# Mutating a helical minibinder against a Marinobacter protein tyrosine phosphatase

Target, a protein tyrosine phosphatase from an unclassified Marinobacter (possibly a single domain of it): MGAYRHYQGVTPGAGQRVVFICSGNICRSPLAEYYARSLGLEAGSCGLDCGVGFPADPRVVQYGRQVNLNLDAHQTKRADEFPFRPDDLIVVMEPKHVRKFHQQVGTKHKIVLAGLCCPEPFPYLHDPYNCSPQYFARCEALVMSSVRGLCAKN

Starting minibinder, 94 residues: NEELEMLLEELKSLLNFLKNLMEDDPDNDEAAIDIIEEVVFIVEARKDLKGVEKFLKKLKDILKKAEKGKATKKDFKKAIREIKKIIKEIKKSQ

Co-folded model of the target and the binder:
């Protein structure tokens, strides 16, 4: 896995916000944001290819309820208008998101691939939008696993 | 080299998600197309890769069938085999 080592997760510093980013800001990144906050992190989320003000996908909202997370307040935000702080830690879902983030936002932030935070690391986390309940749950469990890995002290 | 290792890791990840998709959601042509298109995109971006052209062409043919609604489960299983062959060829060049 060594080729992706500089996108590996680091534990966020005291007071450092984590901003989770995917394409639509409706499935992967909202779940990550709300779970990270439930674990004590300051977190936000936005999308690289989305509209503004739409709710999280109904299936993500339902998945969140099953794990005691309330995503009802989520509204999609665009990465190109998101109020990033200079020291935000950026967490993306796919390697192509790194390039898109650089194009829309810039190159000054530390970027991490979510899948590399998992116990068995991988660089690409597929978008489960419009997939079966079984596949959706598999992908969202990996999102949850990535957030736990990001928060691990050791 | 490091860029080839990055490509291999991404291809293995995409392959694993395609396999899992075929197990959990075998009739979801759109999601399968999404994954296969990404494989084609990242392999085509590397003009220096040798021996992958015939496997890449087969993936593109499968995508054309799928976009017309004519791809079968057999076609997507073939896509998995072709992606494995691409990975093998890239490993040979290391």
């Amino acid at each position: 896995m060594g080729a992706y080592r500089h996108y590996q997760g680091v534990t966020p510093g005291a007071g450092q916000r984590v901003v989770f980013i995917c394409s639509g800001n409706i499935c992967r990144s909202p779940l990550a944001e709300y779970y990270a906050r439930s674990l004590g992190l300051e977190a936000g989320s936005c999308g690289l290819d989305c509209g503004v003000g739409f709710p999280a996908d109904p299936r993500v909202v339902q998945y969140g309820r099953q794990v005691n997370l309330n995503l009802d307040a989520h509204q999609t935000k665009r990465a190109d208008e998101f109020p990033f702080r200079p020291d935000d830690l950026i967490v993306v879902m796919e390697p192509k998101h790194v390039r898109k983030f650089h194009q829309q936002v810039g190159t000054k932030h530390k970027i991490v691939l979510a899948g590399l935070c998992c116990p068995e690391p991988f660089p690409y986390l597929h978008d489960p939008y419009n997939c079966s309940p079984q596949y959706f749950a598999r992908c969202e469990a990996l999102v949850m696993s990535s957030v736990r890995g990001l928060c691990a002290k050791n | 080299n490091e860029e080839l290792e990055m490509l291999l890791e991404e291809l293995k990840s995409l392959l694993n998600f395609l396999k899992n998709l075929m197990e959990d959601d075998p009739d979801n042509d759109e999601a399968a197309i999404d994954i296969i298109e990404e494989v084609v995109f990242i392999v085509e971006a590397r003009k220096d890769l040798k021996g992958v052209e015939k496997f890449l062409k087969k993936l593109k043919d499968i995508l054309k069938k799928a976009e017309k609604g004519k791809a079968t489960k057999k076609d997507f299983k073939k896509a998995i085999r072709e992606i494995k062959k691409i990975i093998k060829e890239i490993k040979k060049s290391q």

The binder's first helix lies across the target, running from Met1, Ala3 and Tyr4, over the Phe122–His126 loop, to Tyr135 and Arg138. The binder loop that follows meets the target's Asn130–Ser132, and the second helix reaches the target's His126 and Lys96.

All structures here are models, so every effect on binding is a prediction and not a measurement. Each candidate is made from, and compared with, the parent sequence, meaning the top-ranked design at that point.

## Candidate 1: p.Asn20His

What happens when histidine replaces Asn20 in the binder's first helix?

Result: The candidate ranks far worse. Asn20 rests against the target's Arg138, but with His20 the model cannot place the binder reliably. That leaves no new contacts to explain the drop, and the mutation is discarded.

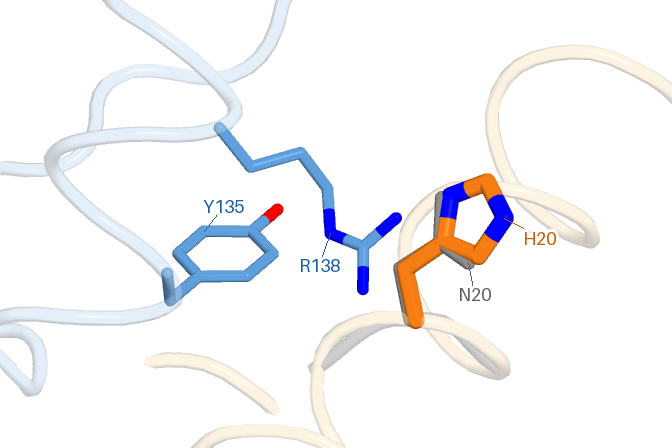
p.Asn20His overlaid on the parent's pose near target Tyr135 and Arg138, with the old side chain gray, the new one orange and target residues blue. Throughout, dashed lines are the polar contacts of just the one model drawn; the text counts only contacts that most of the models share.

## Candidate 2: p.Glu5Asn and p.Asp25Glu

How does the binder fare with asparagine at position 5 and a longer acid at loop position 25?

Result: The pair is expected to reduce affinity greatly. Glu5 only grazes the target's Ala3, and Asn5 makes no lasting contact. Glu25 keeps the contacts of Asp25 with target Cys131 and Ser132, reaches Tyr135 and adds a hydrogen bond to the Ser132 side chain.

However, the pose shifts. Binder Met6 and Glu10 move toward the target's Gly2, while Glu2 and Met6 leave Ala3 and Met6 loses its backbone hydrogen bond to Tyr4. This displacement may outweigh the local gains, though neither mutation can be blamed alone.

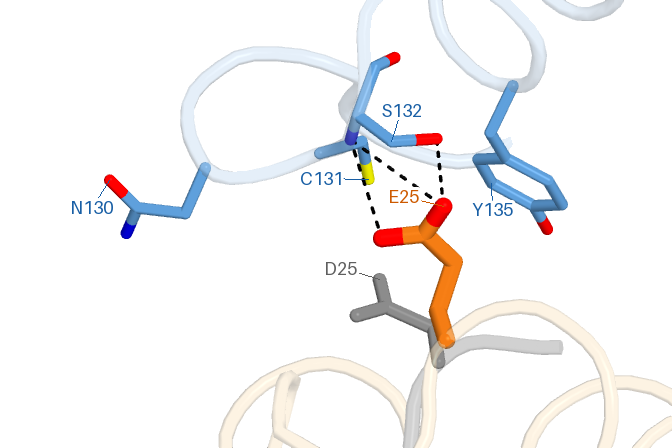
p.Asp25Glu near target Asn130, Cys131, Ser132 and Tyr135, with the parent overlaid on the new pose.

## Candidate 3: p.Glu9Phe

What does an aromatic ring do in place of Glu9 in the first helix?

Result: The ranking is essentially unchanged. Glu9 touches the target's Met1, Tyr4 and Pro123, and Phe9 extends this to Leu116, Pro121 and Phe122. A ring suits such a nonpolar patch, but binder Ser13 stops leaning on target Tyr124, which may offset the benefit. The parent sequence stays.

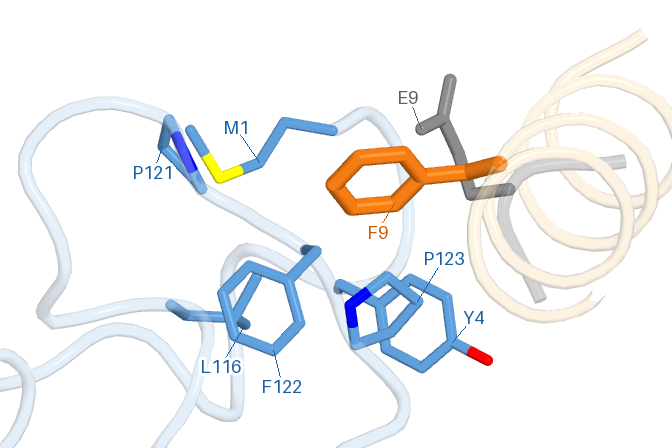
p.Glu9Phe among target Met1, Tyr4, Leu116, Pro121, Phe122 and Pro123.

## Candidate 4: p.Glu10Asp

What follows from shortening the binder's Glu10 while keeping its charge?

Result: The calculation strongly disfavors it. Glu10 lies against the target's Pro95, whereas Asp10 sits by Gly2 and Tyr4 and hydrogen-bonds to the Ala3 backbone. The pose moves, bringing binder Ser13 and Leu14 onto target Phe122 and breaking the same Glu2 and Met6 contacts as in candidate 2. Charge alone appears insufficient here, so reach probably matters.

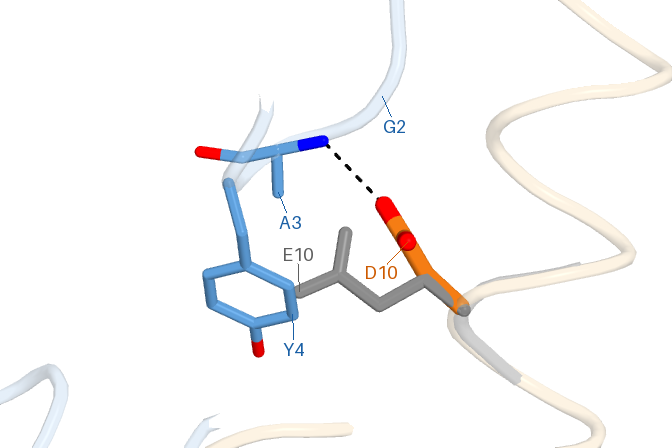
p.Glu10Asp near target Gly2, Ala3 and Tyr4, with the parent overlaid on the new pose.

## Candidate 5: p.Ala31Val

What is the effect of valine at position 31 of the binder's second helix?

Result: Predicted binding is far worse. Ala31 just brushes the target's His126 and Cys131, and the valine version has no dependable binding pose. A branched side chain may crowd this spot, although no modeled contact confirms it.

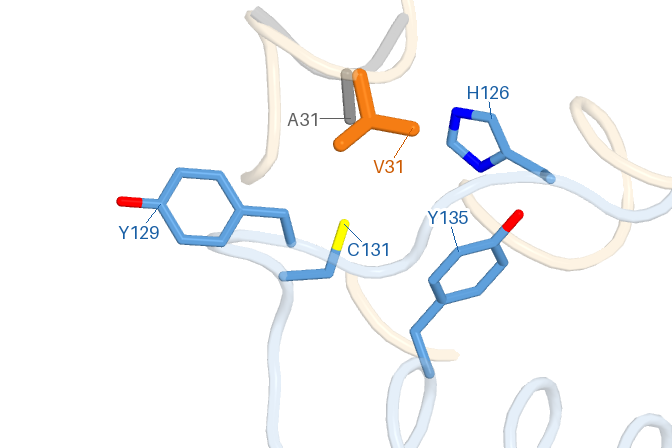
p.Ala31Val overlaid on the parent's pose near target His126, Tyr129, Cys131 and Tyr135.

## Candidate 6: p.Asn28Leu

How does leucine compare with Asn28 in the binder's loop?

Result: Leucine ranks much worse. Asn28 hydrogen-bonds to the backbone of the target's Asn130, and with Leu28 the binder's placement becomes uncertain. Leucine is similar in size but has no polar side-chain group, so the missing bond is a plausible cause.

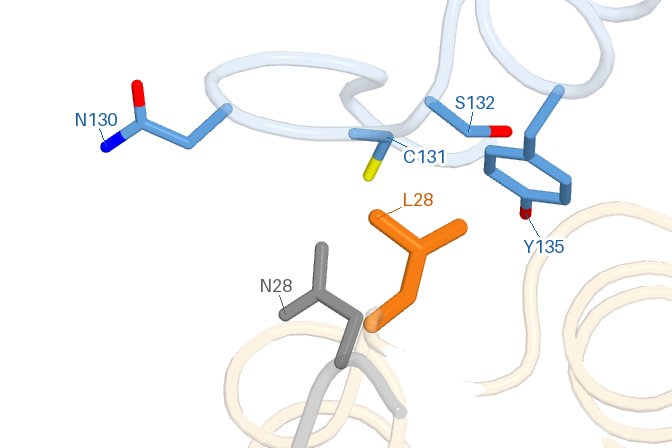
p.Asn28Leu overlaid on the parent's pose near target Asn130, Cys131, Ser132 and Tyr135.

## Candidate 7: p.Glu5Tyr and p.Glu10Gln

What happens when these glutamates of the first helix become neutral residues?

Result: A large reduction in affinity is expected. Tyr5 gives up the faint contact of Glu5 with target Ala3. Gln10 stays on target Pro95 and adds Pro123, but binder Glu2 loses Ala3 and Glu9 loses Met1. Alongside candidate 4, this hints that position 10 needs both the length and the charge of glutamate, though Tyr5 could be responsible.

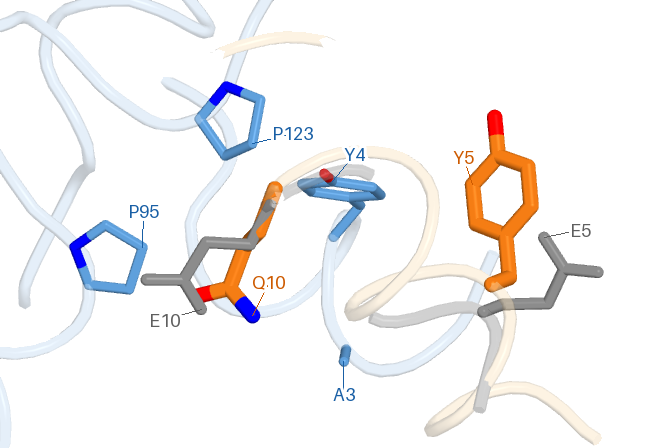
p.Glu5Tyr and p.Glu10Gln near target Ala3, Tyr4, Pro95 and Pro123.

## Candidate 8: p.Phe17Asn

What does a small amide do in place of Phe17, midway along the first helix?

Result: The mutation is expected to enhance affinity, and this candidate becomes the parent sequence. Phe17 presses against the target's Phe122, Tyr124, Leu125, His126, Cys139 and Leu142, while Asn17 only skims Tyr124, His126 and Tyr135.

Other binder residues rearrange. Glu10 now lies against target Tyr4 and Tyr124, and Glu38 trades its salt bridge with Lys96 for a hydrogen bond to Tyr124. The Met6 backbone bond to Tyr4 and the Glu9 contact with Pro123 disappear. One reading is that the bulky ring, despite its extensive contacts, hinders a better fit around Tyr124.

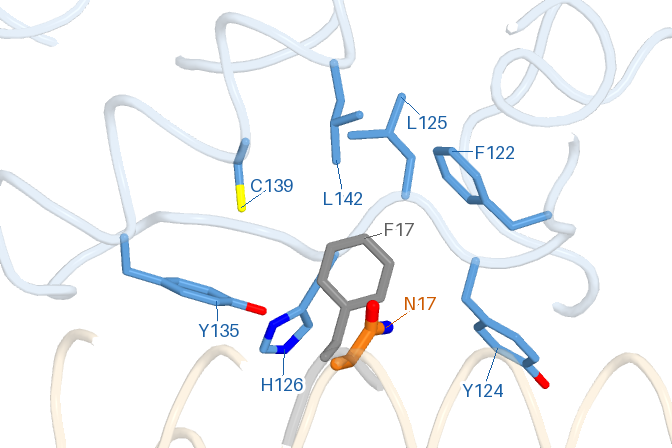
p.Phe17Asn near target Phe122, Tyr124, Leu125, His126, Tyr135, Cys139 and Leu142.

## Candidate 9: p.Asn20Asp and p.Asp24Glu

How does the binder respond to an added acid and a lengthened one late in its first helix?

Result: The pair is heavily disfavored by the calculation. In the parent sequence, Asn20 touches the target's Arg138. Asp24 forms a salt bridge with that arginine, sits against Gln134 and Tyr135, and hydrogen-bonds through its backbone to Ser132. The candidate finds no trustworthy pose. Acids might seem well matched to arginine, but geometry may matter more here, and the mutations cannot be judged separately.

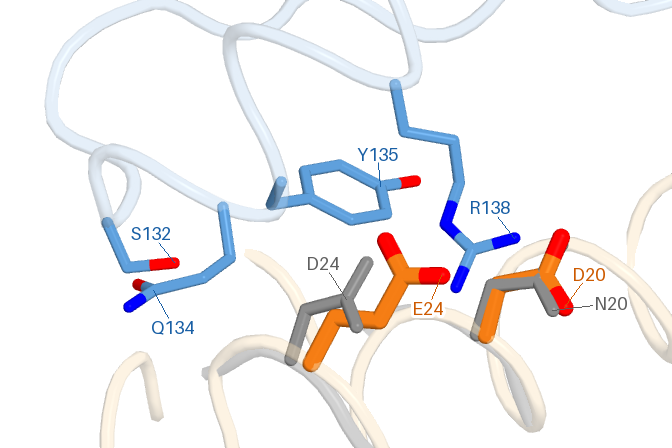
p.Asn20Asp and p.Asp24Glu overlaid on the parent's pose near target Ser132, Gln134, Tyr135 and Arg138.

## Candidate 10: p.Met6Ile and p.Glu9Phe

What do isoleucine at position 6 and phenylalanine at position 9 do, with Asn17 in place?

Result: Together they rank better, and both enter the parent sequence. Ile6 covers the target's Ala3 and Tyr4, just as Met6 does. Glu9 in the parent touches only Met1 and Tyr4, whereas Phe9 also reaches Leu116, Pro121, Phe122 and Pro123.

Covering that nonpolar patch is a plausible source of the gain, but this pair alone cannot assign credit. Since Phe9 is neutral in candidate 3, any benefit from it seems to depend on the surrounding sequence.

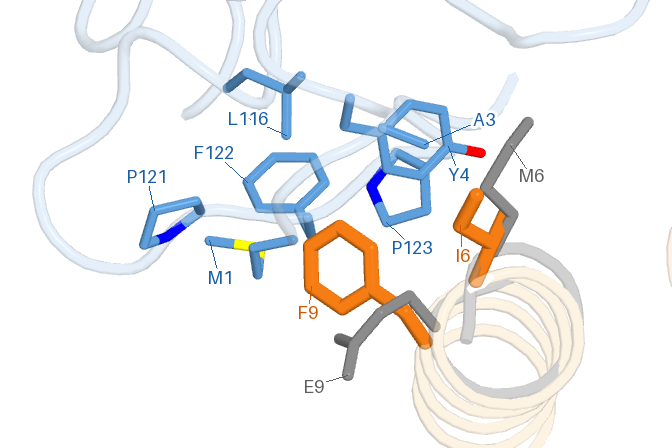
p.Met6Ile and p.Glu9Phe among target Met1, Ala3, Tyr4, Leu116, Pro121, Phe122 and Pro123.

## Candidate 11: p.Glu5Arg and p.Glu38Val

What comes of reversing the charge at binder position 5 and putting valine at position 38 in the second helix?

Result: Affinity is expected to fall sharply. Neither Glu5 nor Arg5 holds a contact with the target. Val38 still touches target Tyr124 but cannot make the hydrogen bond that Glu38 does, and binder Asp34 loses the salt bridge it has with target Lys96. These polar losses offer a likely explanation, although an effect of Arg5 is not excluded.

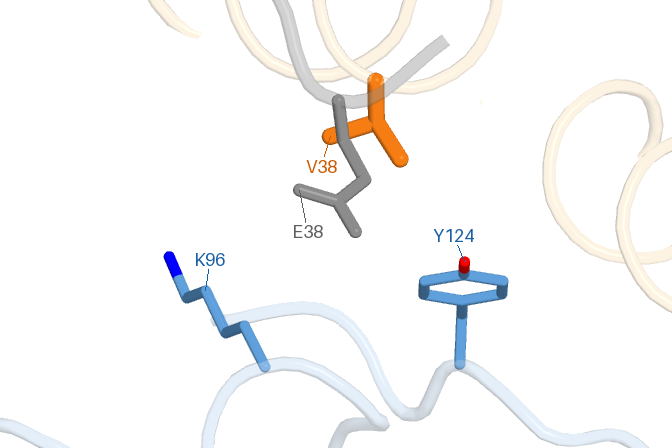
p.Glu38Val near target Lys96 and Tyr124.

## Candidate 12: p.Glu23Pro

How does proline behave at position 23, near the end of the first helix?

Result: It ranks worse. In the parent sequence Glu23 forms a salt bridge with the target's Arg138, while Pro23 stays clear of the target. Neighboring Asp24 loses Gln134, Tyr135 and its backbone bond to Ser132. Binder Asn17 and Asn28 gain hydrogen bonds to Arg138 and Ser132 respectively, apparently without compensating. Proline lacks a backbone NH and may distort this turn of the helix.

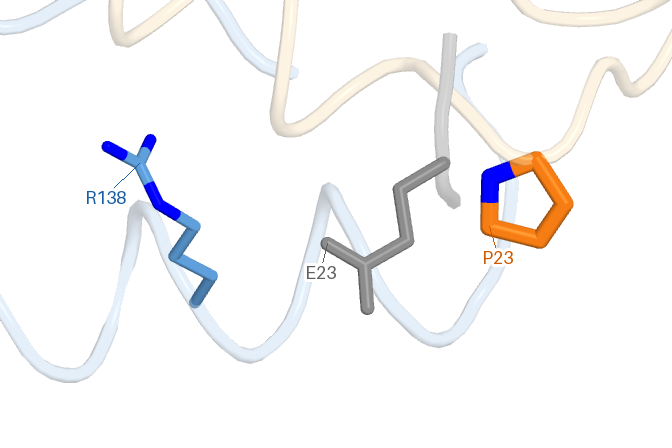
p.Glu23Pro beside target Arg138.

## Candidate 13: p.Asn20His

What does histidine at position 20 do in a binder carrying Ile6, Phe9 and Asn17?

Result: The calculation has no real preference, so Asn20 stays. His20 lies against the target's Arg138 as asparagine does. The same mutation is heavily penalized in candidate 1, so histidine is not inherently unsuitable here. The improved parent may simply hold its pose more robustly.

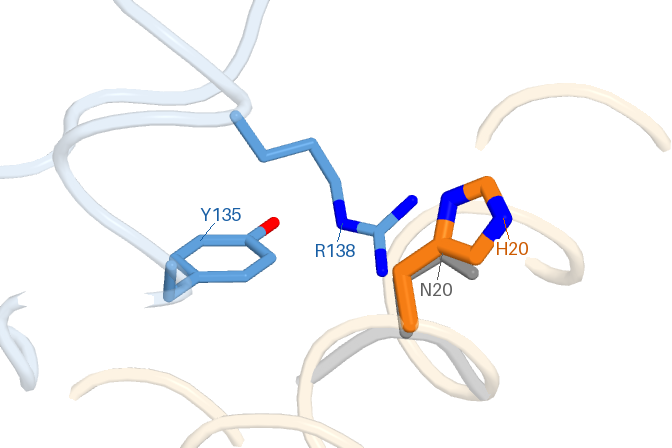
p.Asn20His near target Tyr135 and Arg138.

## Candidate 14: p.Val39Ala

What is the effect of trimming Val39 in the binder's second helix?

Result: Predicted affinity stays about level. Neither valine nor alanine has a persistent contact with the target, which fits the lack of an effect. Val39 is retained.

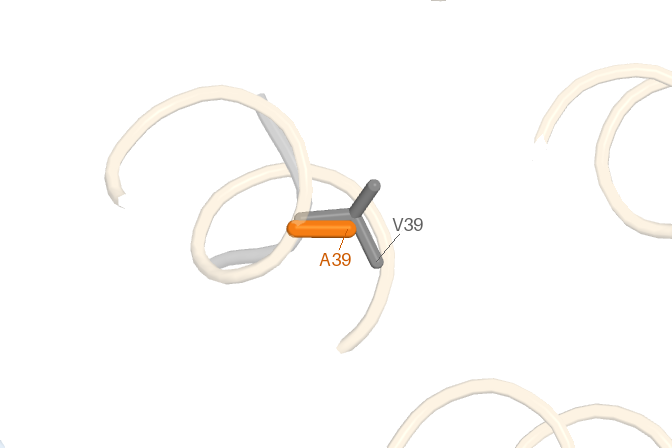
p.Val39Ala, with no target residue close enough to be drawn.

## Candidate 15: p.Glu2Gln and p.Leu14Lys

What happens with glutamine at position 2 and lysine at position 14 of the first helix?

Result: The pair ranks far worse. In the parent sequence, Glu2 touches the target's Ala3 and hydrogen-bonds to its backbone, and Leu14 rests on Tyr124. The candidate has no well-defined pose. Placing a charge where leucine meets an aromatic ring could be costly, but so could neutralizing Glu2.

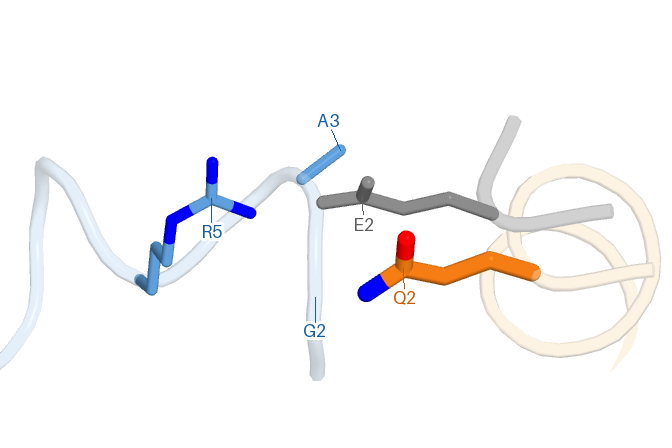
p.Glu2Gln near target Gly2, Ala3 and Arg5.

## Candidate 16: p.Ile6Met and p.Ile90Val

How does the binder fare with methionine back at position 6 and valine at position 90 in its fourth helix?

Result: It ranks about the same, and neither mutation is kept. Met6 takes over the contacts of Ile6 with target Ala3 and Tyr4. Position 90 is off the interface with either residue.

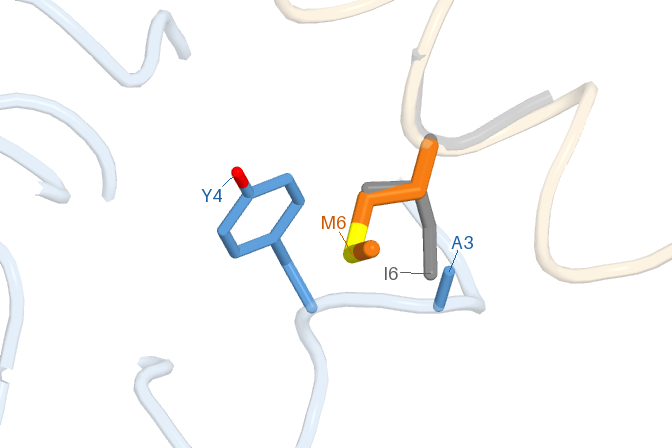
p.Ile6Met, from the paired mutations, beside target Ala3 and Tyr4.

## Candidate 17: p.Ile6Met

What does methionine at position 6 do on its own?

Result: No appreciable change in affinity is expected, and Ile6 stays. Both side chains cover the target's Ala3 and Tyr4, and a new salt bridge from binder Glu38 to target Arg99 brings no evident advantage. Because undoing p.Met6Ile costs so little, the gain in candidate 10 most likely comes from Phe9.

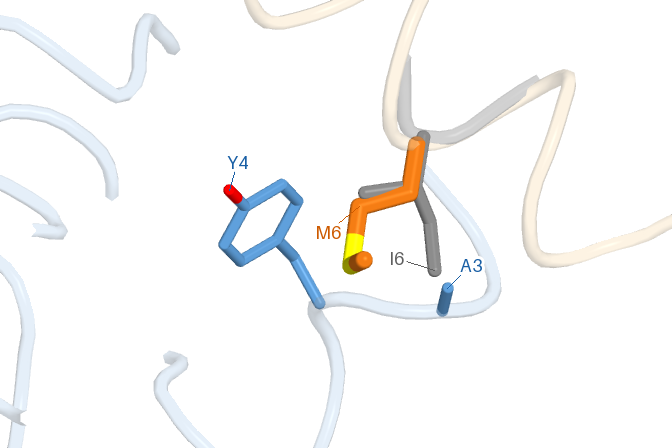
p.Ile6Met alone beside target Ala3 and Tyr4.

## The final design

Candidate 10 is the best overall, carrying p.Met6Ile, p.Glu9Phe and p.Phe17Asn. It ranks far better than the starting binder, and its interface is modeled with confidence.

Final sequence: NEELEILLFELKSLLNNLKNLMEDDPDNDEAAIDIIEEVVFIVEARKDLKGVEKFLKKLKDILKKAEKGKATKKDFKKAIREIKKIIKEIKKSQ

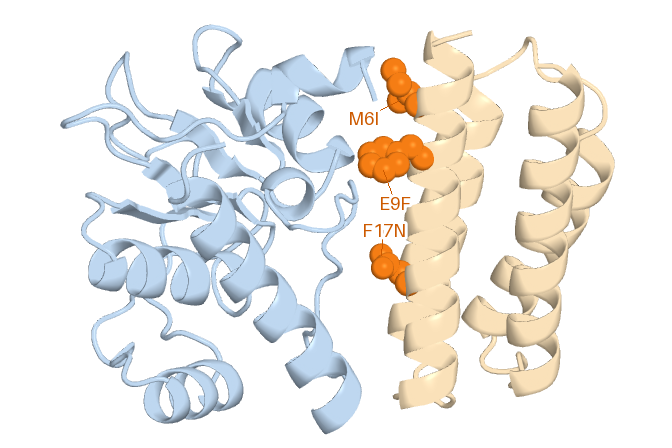
The final complex, with the target pale blue, the binder pale orange and the side chains that differ from the start as orange spheres.

## What this target wants from a binder

Along the first helix, the predictions favor an aromatic ring at binder position 9 over the target's Leu116 and Pro121–Pro123, a benefit seen only with Asn17 present. At position 17 they prefer this small amide to phenylalanine, and in the final model it hydrogen-bonds to the Tyr124 backbone. Either isoleucine or methionine serves at position 6.

The target's Tyr124 is central, met also by binder Glu10, Ser13, Leu14 and Glu38. The predictions favor keeping full-length glutamate at 10 and, less certainly, a nonpolar side chain at 14 and a hydrogen-bonding acid at 38. Further along, they support the acids Glu23 and Asp24 facing the target's Arg138, Asp25 beside Ser132, polar Asn28 against the Asn130 backbone, and small Ala31.

The calculation disfavors proline at 23, leucine at 28, valine at 31 and aspartate at 10. Lengthening Asp24 or Asp25 and replacing Glu2 or Glu5 also call for caution, although these are tested only in pairs. Extra contacts do not by themselves raise predicted affinity, especially when they come with a shift in the binder's pose.